The target was a SWIM-type domain-containing protein from Clostridium, or possibly one domain of it: MKYDDFPYYLKYNNEEIQCHVFRWDNTLRAKCKYKNTLVECTCSYRKYLKDMSIIETMIKRHLKTIDEKGEEFYQHYKLKELMEILKS

The starting binder was a nanobody, numbered sequentially rather than by an antibody scheme: QVQLQESGGGLVQAGGSLRLSCAASGSRIPIYEMGWYRQAPGKEREFVAAITVDGNTNYADSVKGRFTISRDNAKNTVYLQMNSLKPEDTAVYYCAVRYSVSSERRYWGQGTQVTVSS

Modelled complex:
């Protein structure tokens, strides 16, 4: 049962960011700690096989938001997104 | 954690052939690059061959035309077919994998001995 995650490193602004990546069926999920914030992204395994940079691209968008807007803004935005999902 | 297990090493006469295998287990994440490095006694570890998930290959000049790298993506396994072996190919061969397109960090196997007698 134990092969669900491993350390995954990506380069962002001359910094190596440590993530943990999981695969389940057709889903890849990445969890990265950046500063004091947990960043989480998912993508399709099949799409990842066609362009293995997509998960890093998605993660970097989140890191850039934290850099530009701050961690508090980023966390608030994530909460707002969750509340929109729950309204339906 | 990923675990790498090399196999297929051994003793062979010069001019002979060996096929090395390295299976990655403990992770279902596709590996971007798999490859082989080797280290002879008293020397630094040197690059031998690598293959990306897309099938792009790269070889050290000293092995071009004699060694062929291949991979089975479904099994996360890399193979090194070594033909026309020379005593100079004697070394411990290490499997190495890299998951990230952007980072050079690699995970290493424990190594398998290849000995080529004259």
């Amino acid at each position: 049962m134990k092969y669900d995650d491993f350390p995954y490193y990506l380069k962002y602004n001359n910094e190596e960011i440590q993530c943990h990546v999981f695969r389940w069926d057709n889903t890849l999920r990445a969890k990265c700690k950046y500063k004091n914030t947990l960043v989480e992204c998912t993508c399709s395994y099949r799409k990842y096989l066609k362009d293995m940079s997509i998960i890093e691209t998605m993660i970097k968008r989140h890191l850039k938001t934290i850099d530009e807007k701050g961690e508090e803004f980023y966390q608030h935005y994530k909460l707002k997104e969750l509340m929109e999902i729950l309204k339906s | 954690q990923v675990q790498l297990q090399e196999s297929g090493g051994g003793l062979v006469q010069a001019g002979g052939s060996l096929r090395l295998s390295c299976a990655a287990s403990g992770s279902r994440i596709p590996i971007y690059e798999m490859g082989w490095y080797r280290q002879a006694p008293g020397k630094e570890r040197e690059f031998v061959a690598a293959i990306t998930v897309d099938g792009n290959t790269n070889y050290a000049d000293s092995v071009k035309g004699r060694f062929t790298i291949s991979r089975d993506n479904a099994k996360n396994t890399v193979y090194l077919q070594m033909n026309s072996l020379k005593p100079e190919d004697t070394a411990v061969y290490y499997c190495a994998v890299r998951y990230s397109v952007s980072s050079e960090r690699r995970y290493w196997g424990q190594g398998t001995q290849v000995t080529v007698s004259s």

The site combined strands and helices. The binder's CDR1 loop lay against the target's Phe6, Val21 to Arg23 and a helical patch of Tyr45, Tyr48, Leu49 and Met52. CDR3 ran along target residues Pro7 to Lys11 and reached Glu16 and Glu56. Nothing was assayed; all structures and effects on binding were computed. Each round modified the best design so far, termed the reference.

In the first round, Y99P moved predicted binding downward. Tyr99 of CDR3 had rested against the target's Phe6 and Tyr8, whereas the variant could not be placed reliably. Proline removes the aromatic ring and constrains the backbone, and either effect may have mattered.

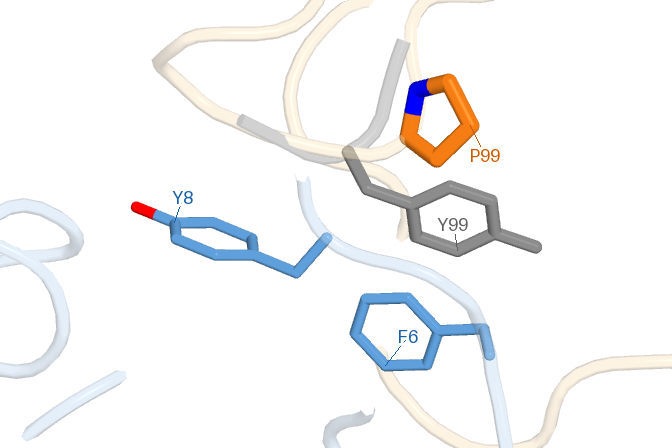
Y99P beside target Phe6 and Tyr8, with the old side chain gray, the new one orange and target residues blue. In every panel, a dashed line is a polar contact in that particular model; the text follows the consensus of the predictions, so the two can differ.

T57A, Y99P and S103V together yielded a looser predicted binder with an uncertain pose. Thr57 of CDR2 had made no lasting contact, but Ser103 of CDR3 had touched the target's Tyr9 and hydrogen-bonded to Glu16, a bond valine's side chain cannot form. Since Y99P had already lost alone, the other substitutions could not be judged.

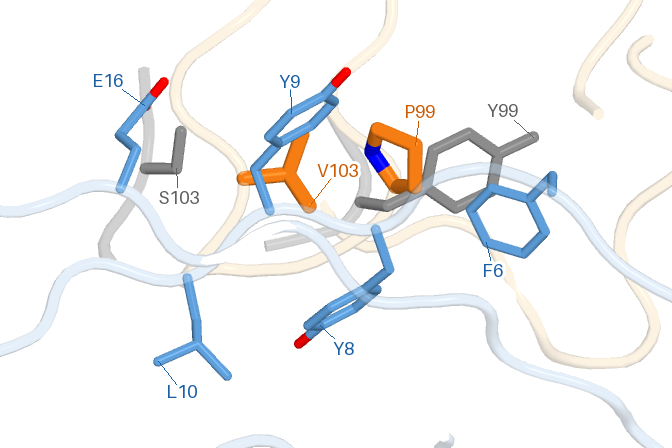
S103V and Y99P, overlaid on the earlier pose, near target Phe6, Tyr8, Tyr9 and Glu16.

R105S was evaluated next and was predicted to bind less tightly than the reference. Arg105 of CDR3 had lain against the target's Tyr9 and formed a salt bridge with Glu16. Serine, short and neutral, could probably do neither, and no dependable complex emerged.

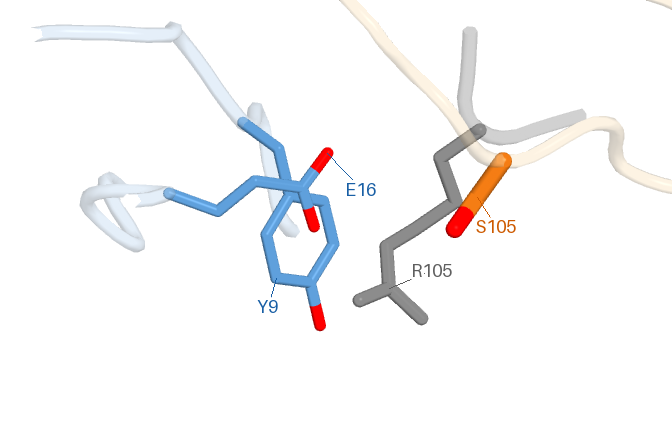
R105S, overlaid on the earlier pose, with target Tyr9 and Glu16.

The D54N variant was predicted to associate more readily and became the reference. Asp54 of CDR2 had no consistent partner, while asparagine just grazed the target's Leu49. So faint a contact explained little, although a neutral amide may be easier than a carboxylate to place beside a hydrophobic patch.

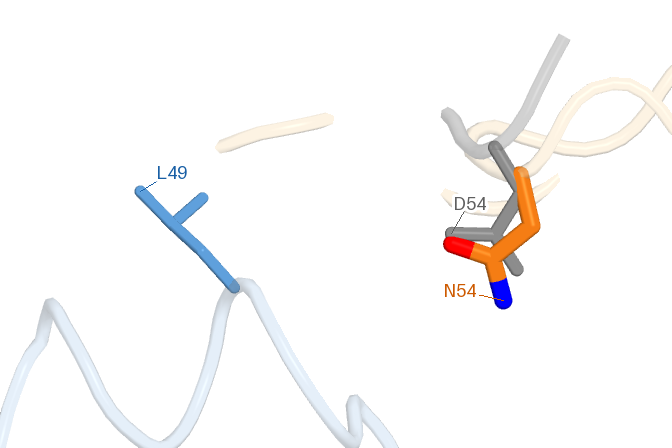
D54N beside target Leu49.

When R28K, P30W and Y32V were introduced into CDR1, predicted affinity fell sharply and the pose became unreliable. In the reference, Arg28 had touched the target's Asp4, Pro30 had sat against Tyr45, Tyr48 and Leu49, and Tyr32 had covered Met52. Tryptophan may have crowded the helix, or valine fallen short of Met52, but the effects were inseparable.

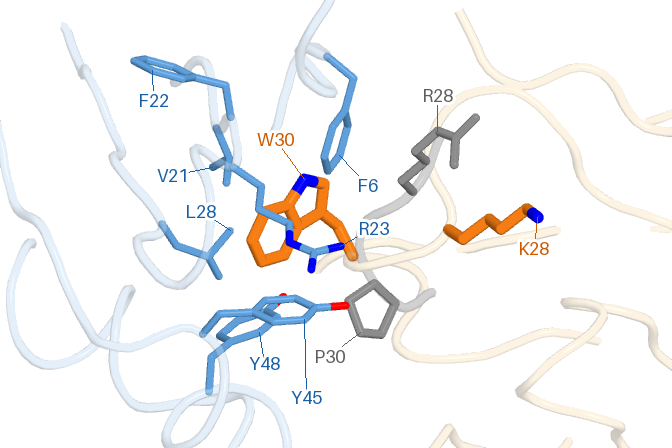
P30W and R28K, overlaid on the earlier pose, near target Phe22, Arg23, Tyr45 and Tyr48.

After I29V, S103T and Y107W, modelled binding declined, and no trustworthy pose was found. Ile29 had contacted the target's Phe6 and Val21, Ser103 had engaged Tyr9 and Glu16, and Tyr107 of CDR3 had hydrogen-bonded to the Pro7 backbone. Each substitution was chemically conservative, yet together they were not tolerated.

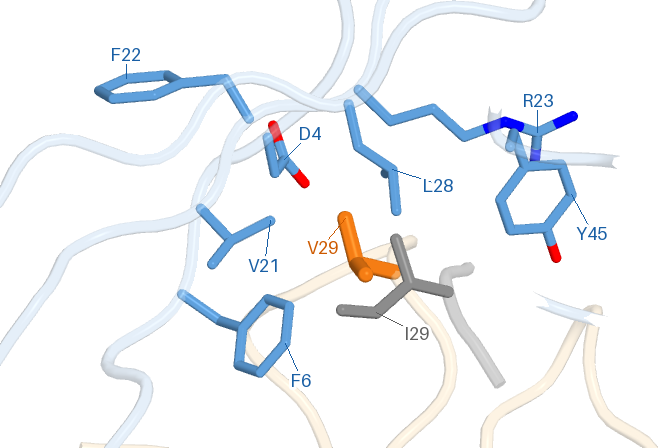
I29V among target Phe6, Val21, Phe22 and Arg23.

R105H yielded a binder predicted to be about equivalent to the reference, and was not adopted. Histidine kept the contact with the target's Tyr9 but gave up the Glu16 salt bridge. Set beside the serine result, this suggested that covering Tyr9 mattered more than pairing charges.

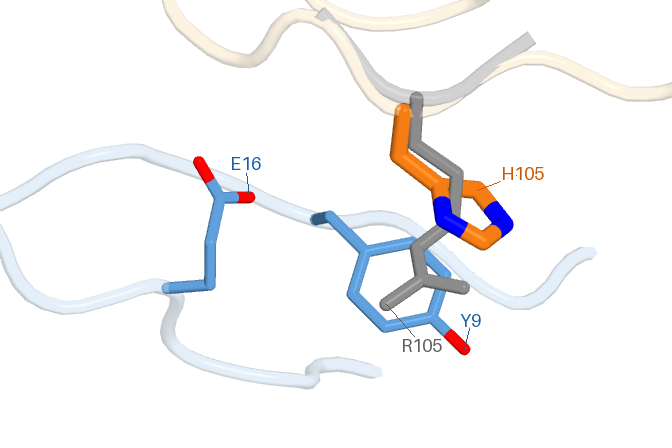
R105H with target Tyr9 and Glu16.

The next round tested Y32L, which was computed to bind more loosely. Leucine still touched the target's Met52, and the binder's Val101 gained a contact with Glu56, so the contacts did not explain the loss. A broad aromatic ring may simply suit methionine better.

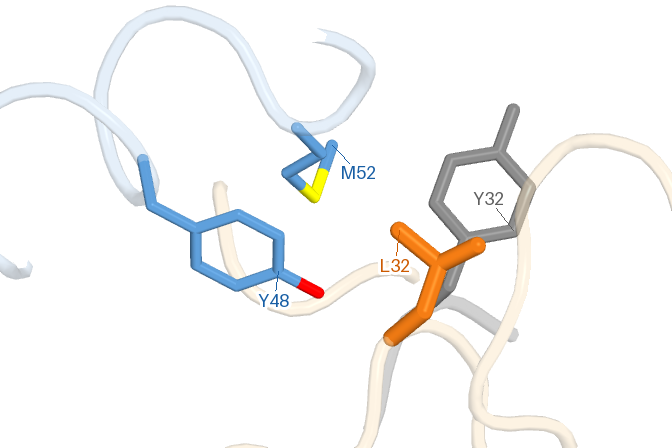
Y32L near target Tyr48 and Met52.

A variant bearing Y99F, S100T and Y107N in CDR3 was expected to associate far less readily and had no well-defined pose. Tyr99 had contacted the target's Phe6 and Tyr8, while Ser100 had touched Tyr8 and hydrogen-bonded to Glu56 and the Tyr9 backbone. Tyr107 had bonded to the Pro7 backbone. A branched threonine or shorter asparagine could have disturbed these bonds, but neither was tested alone.

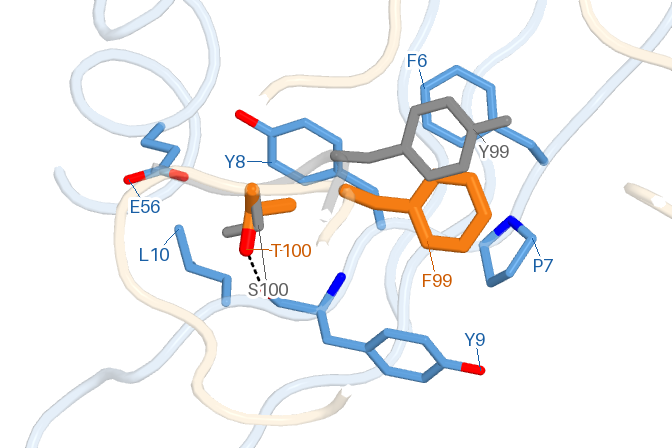
S100T and Y99F along target Phe6 to Leu10 and beside Glu56.

With S102D in CDR3, predicted affinity dropped steeply and the binder could not be positioned with confidence. Ser102 had nestled against the target's Lys11, hydrogen-bonding to its backbone and to Glu56. Aspartate would replace a small hydrogen-bond donor with a larger, negative group, probably repelled by Glu56.

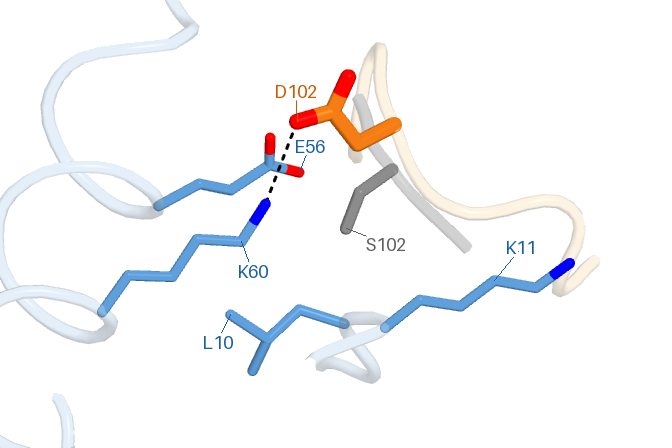
S102D among target Leu10, Lys11, Glu56 and Lys60.

Following P30I, modelled binding moved upward, and this design became the reference. Proline had rested on the target's Tyr45, Tyr48 and Leu49. Isoleucine contacted Leu49 and Met52 and hydrogen-bonded through its backbone to Tyr45, which the binder's Ile29 now also touched. The gain plausibly came from keeping a hydrophobic side chain while freeing a backbone that proline had restricted.

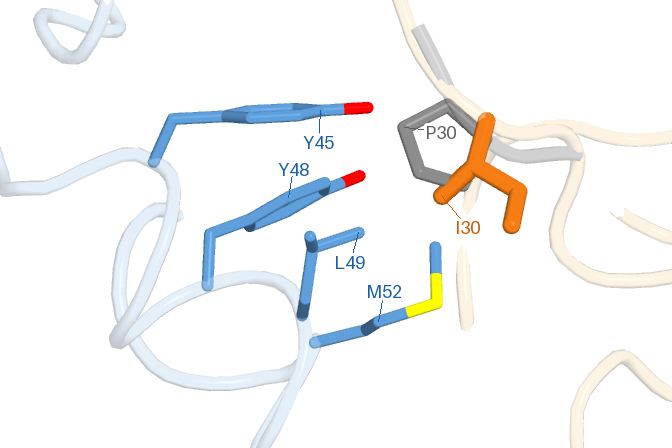
P30I against target Tyr45, Tyr48, Leu49 and Met52.

R105Y produced a much looser predicted binder that lacked a credible pose. Tyrosine could not reproduce arginine's salt bridge with the target's Glu16, but histidine had managed without it. The larger, rigid ring may therefore have fitted poorly against the target's Tyr9.

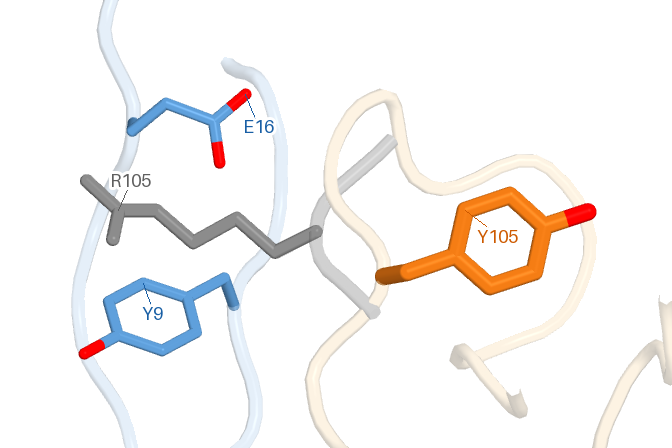
R105Y, overlaid on the earlier pose, with target Tyr9 and Glu16.

S102L was then examined and was predicted to bind far less tightly, with its placement unresolved. Leucine lacks the hydroxyl for serine's bonds to the target's Glu56 and Lys11 backbone. Together with the aspartate result, this implied a confined site needing a small donor.

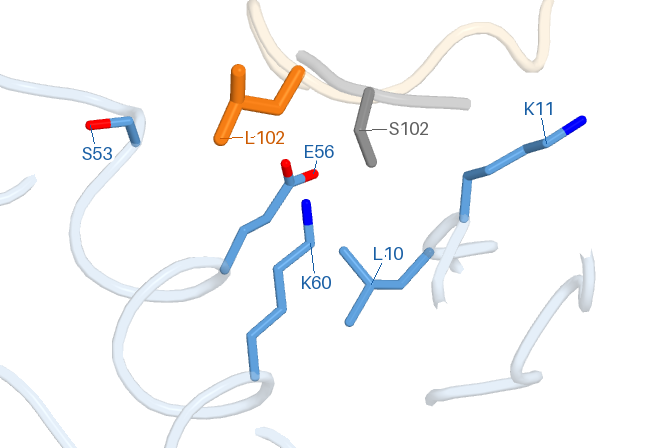
S102L among target Lys11, Ser53, Glu56 and Lys60.

The variant combining I29Y, T52I and N56S was predicted to associate more readily, and all three were carried forward. Ile29 had contacted the target's Phe6, Val21, Arg23 and Tyr45; tyrosine instead lay against His20 and Phe22 and hydrogen-bonded to His20. In CDR2, Ile52 reached the target's Met52, which threonine had not steadily done, while position 56 remained unengaged.

The pose also shifted. The binder's Arg28 left Asp4 to touch Trp24 and pair backbones with Arg23, and framework Val2 met the target's Pro7. The binder's Ile30 lost its Tyr45 bond and Leu49 contact. No single substitution could be credited with the gain.

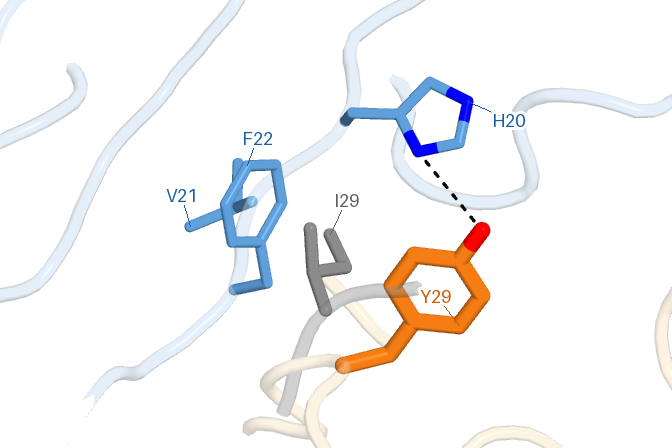
I29Y near target His20, Val21 and Phe22, with the old binder overlaid on the new pose.

When R28N, Y99A and S102A were introduced, computed affinity fell markedly and no convincing complex remained. Arg28 had engaged the target's Arg23 and Trp24, Tyr99 had covered Pro7 and Tyr8, and Ser102 had bonded to Lys11 and Glu56. Losing the ring and hydroxyl was consistent with earlier losses at 99 and 102, though the causes were confounded.

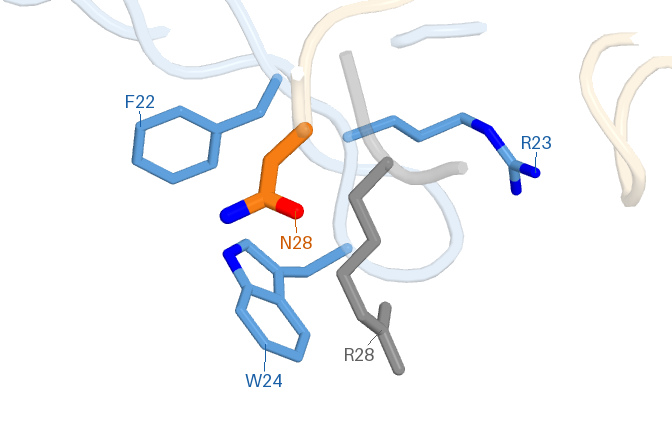
R28N, overlaid on the earlier pose, near target Phe22, Arg23 and Trp24.

Y29L lowered predicted binding, so the reference stood. Leucine abandoned the target's His20 and Phe22 for Tyr8, Val21, Leu28 and Tyr48, and the pose shifted. The binder's Ile30 regained its Tyr45 bond and Ser27 met Phe6, while Val2 moved from Pro7 to Phe6, but Arg28 lost Arg23 and Trp24. Tyrosine thus appeared to hold CDR1 in the more favorable arrangement along the target strand.

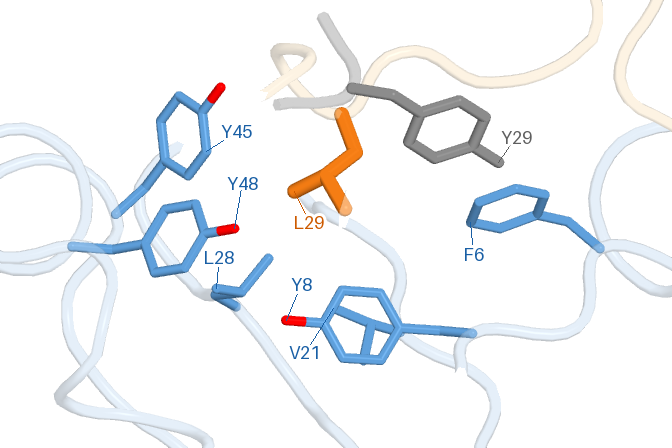
Y29L near target Tyr8, Val21, Leu28 and Tyr48, with the old binder overlaid on the new pose.

The best design carried I29Y, P30I, T52I, D54N and N56S. It was predicted to bind far better than the starting nanobody, although its interface was modelled with only moderate confidence.

Its sequence was: QVQLQESGGGLVQAGGSLRLSCAASGSRYIIYEMGWYRQAPGKEREFVAAIIVNGSTNYADSVKGRFTISRDNAKNTVYLQMNSLKPEDTAVYYCAVRYSVSSERRYWGQGTQVTVSS

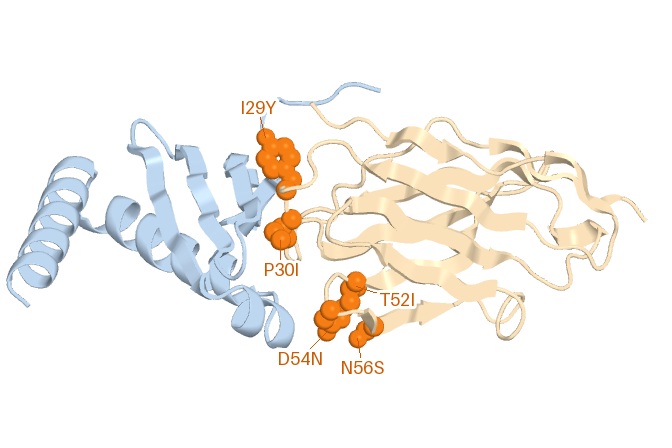
The final complex, with the target pale blue, the binder pale orange and side chains differing from the start as orange spheres.

Overall, the predictions favored a binder that paired with the target strand through CDR1 and covered the adjoining helix with hydrophobic side chains. Binder residues 28 and 30 made backbone bonds to the target's Arg23 and Val21. Position 29 preferred tyrosine to leucine, reaching His20 and Phe22, and position 30 preferred isoleucine to proline, finally resting among Val21, Phe22, Leu28, Tyr45 and Tyr48. The target's Met52 was surrounded by the binder's Tyr32, Ile52, Val53 and Asn54, with an aromatic ring preferred at 32 and a neutral amide at 54.

In CDR3, the predictions favored keeping Tyr99 over the target's Pro7 and Tyr8, a small hydroxyl at 102 between Lys11 and Glu56, and arginine or histidine at 105 against Tyr9. The binder's Ser100, Ser103 and Tyr107 supplied further hydrogen bonds, but were never varied alone. The substitutions to avoid, by the same predictions, were proline at 99, acidic or bulky residues at 102, and serine or tyrosine at 105.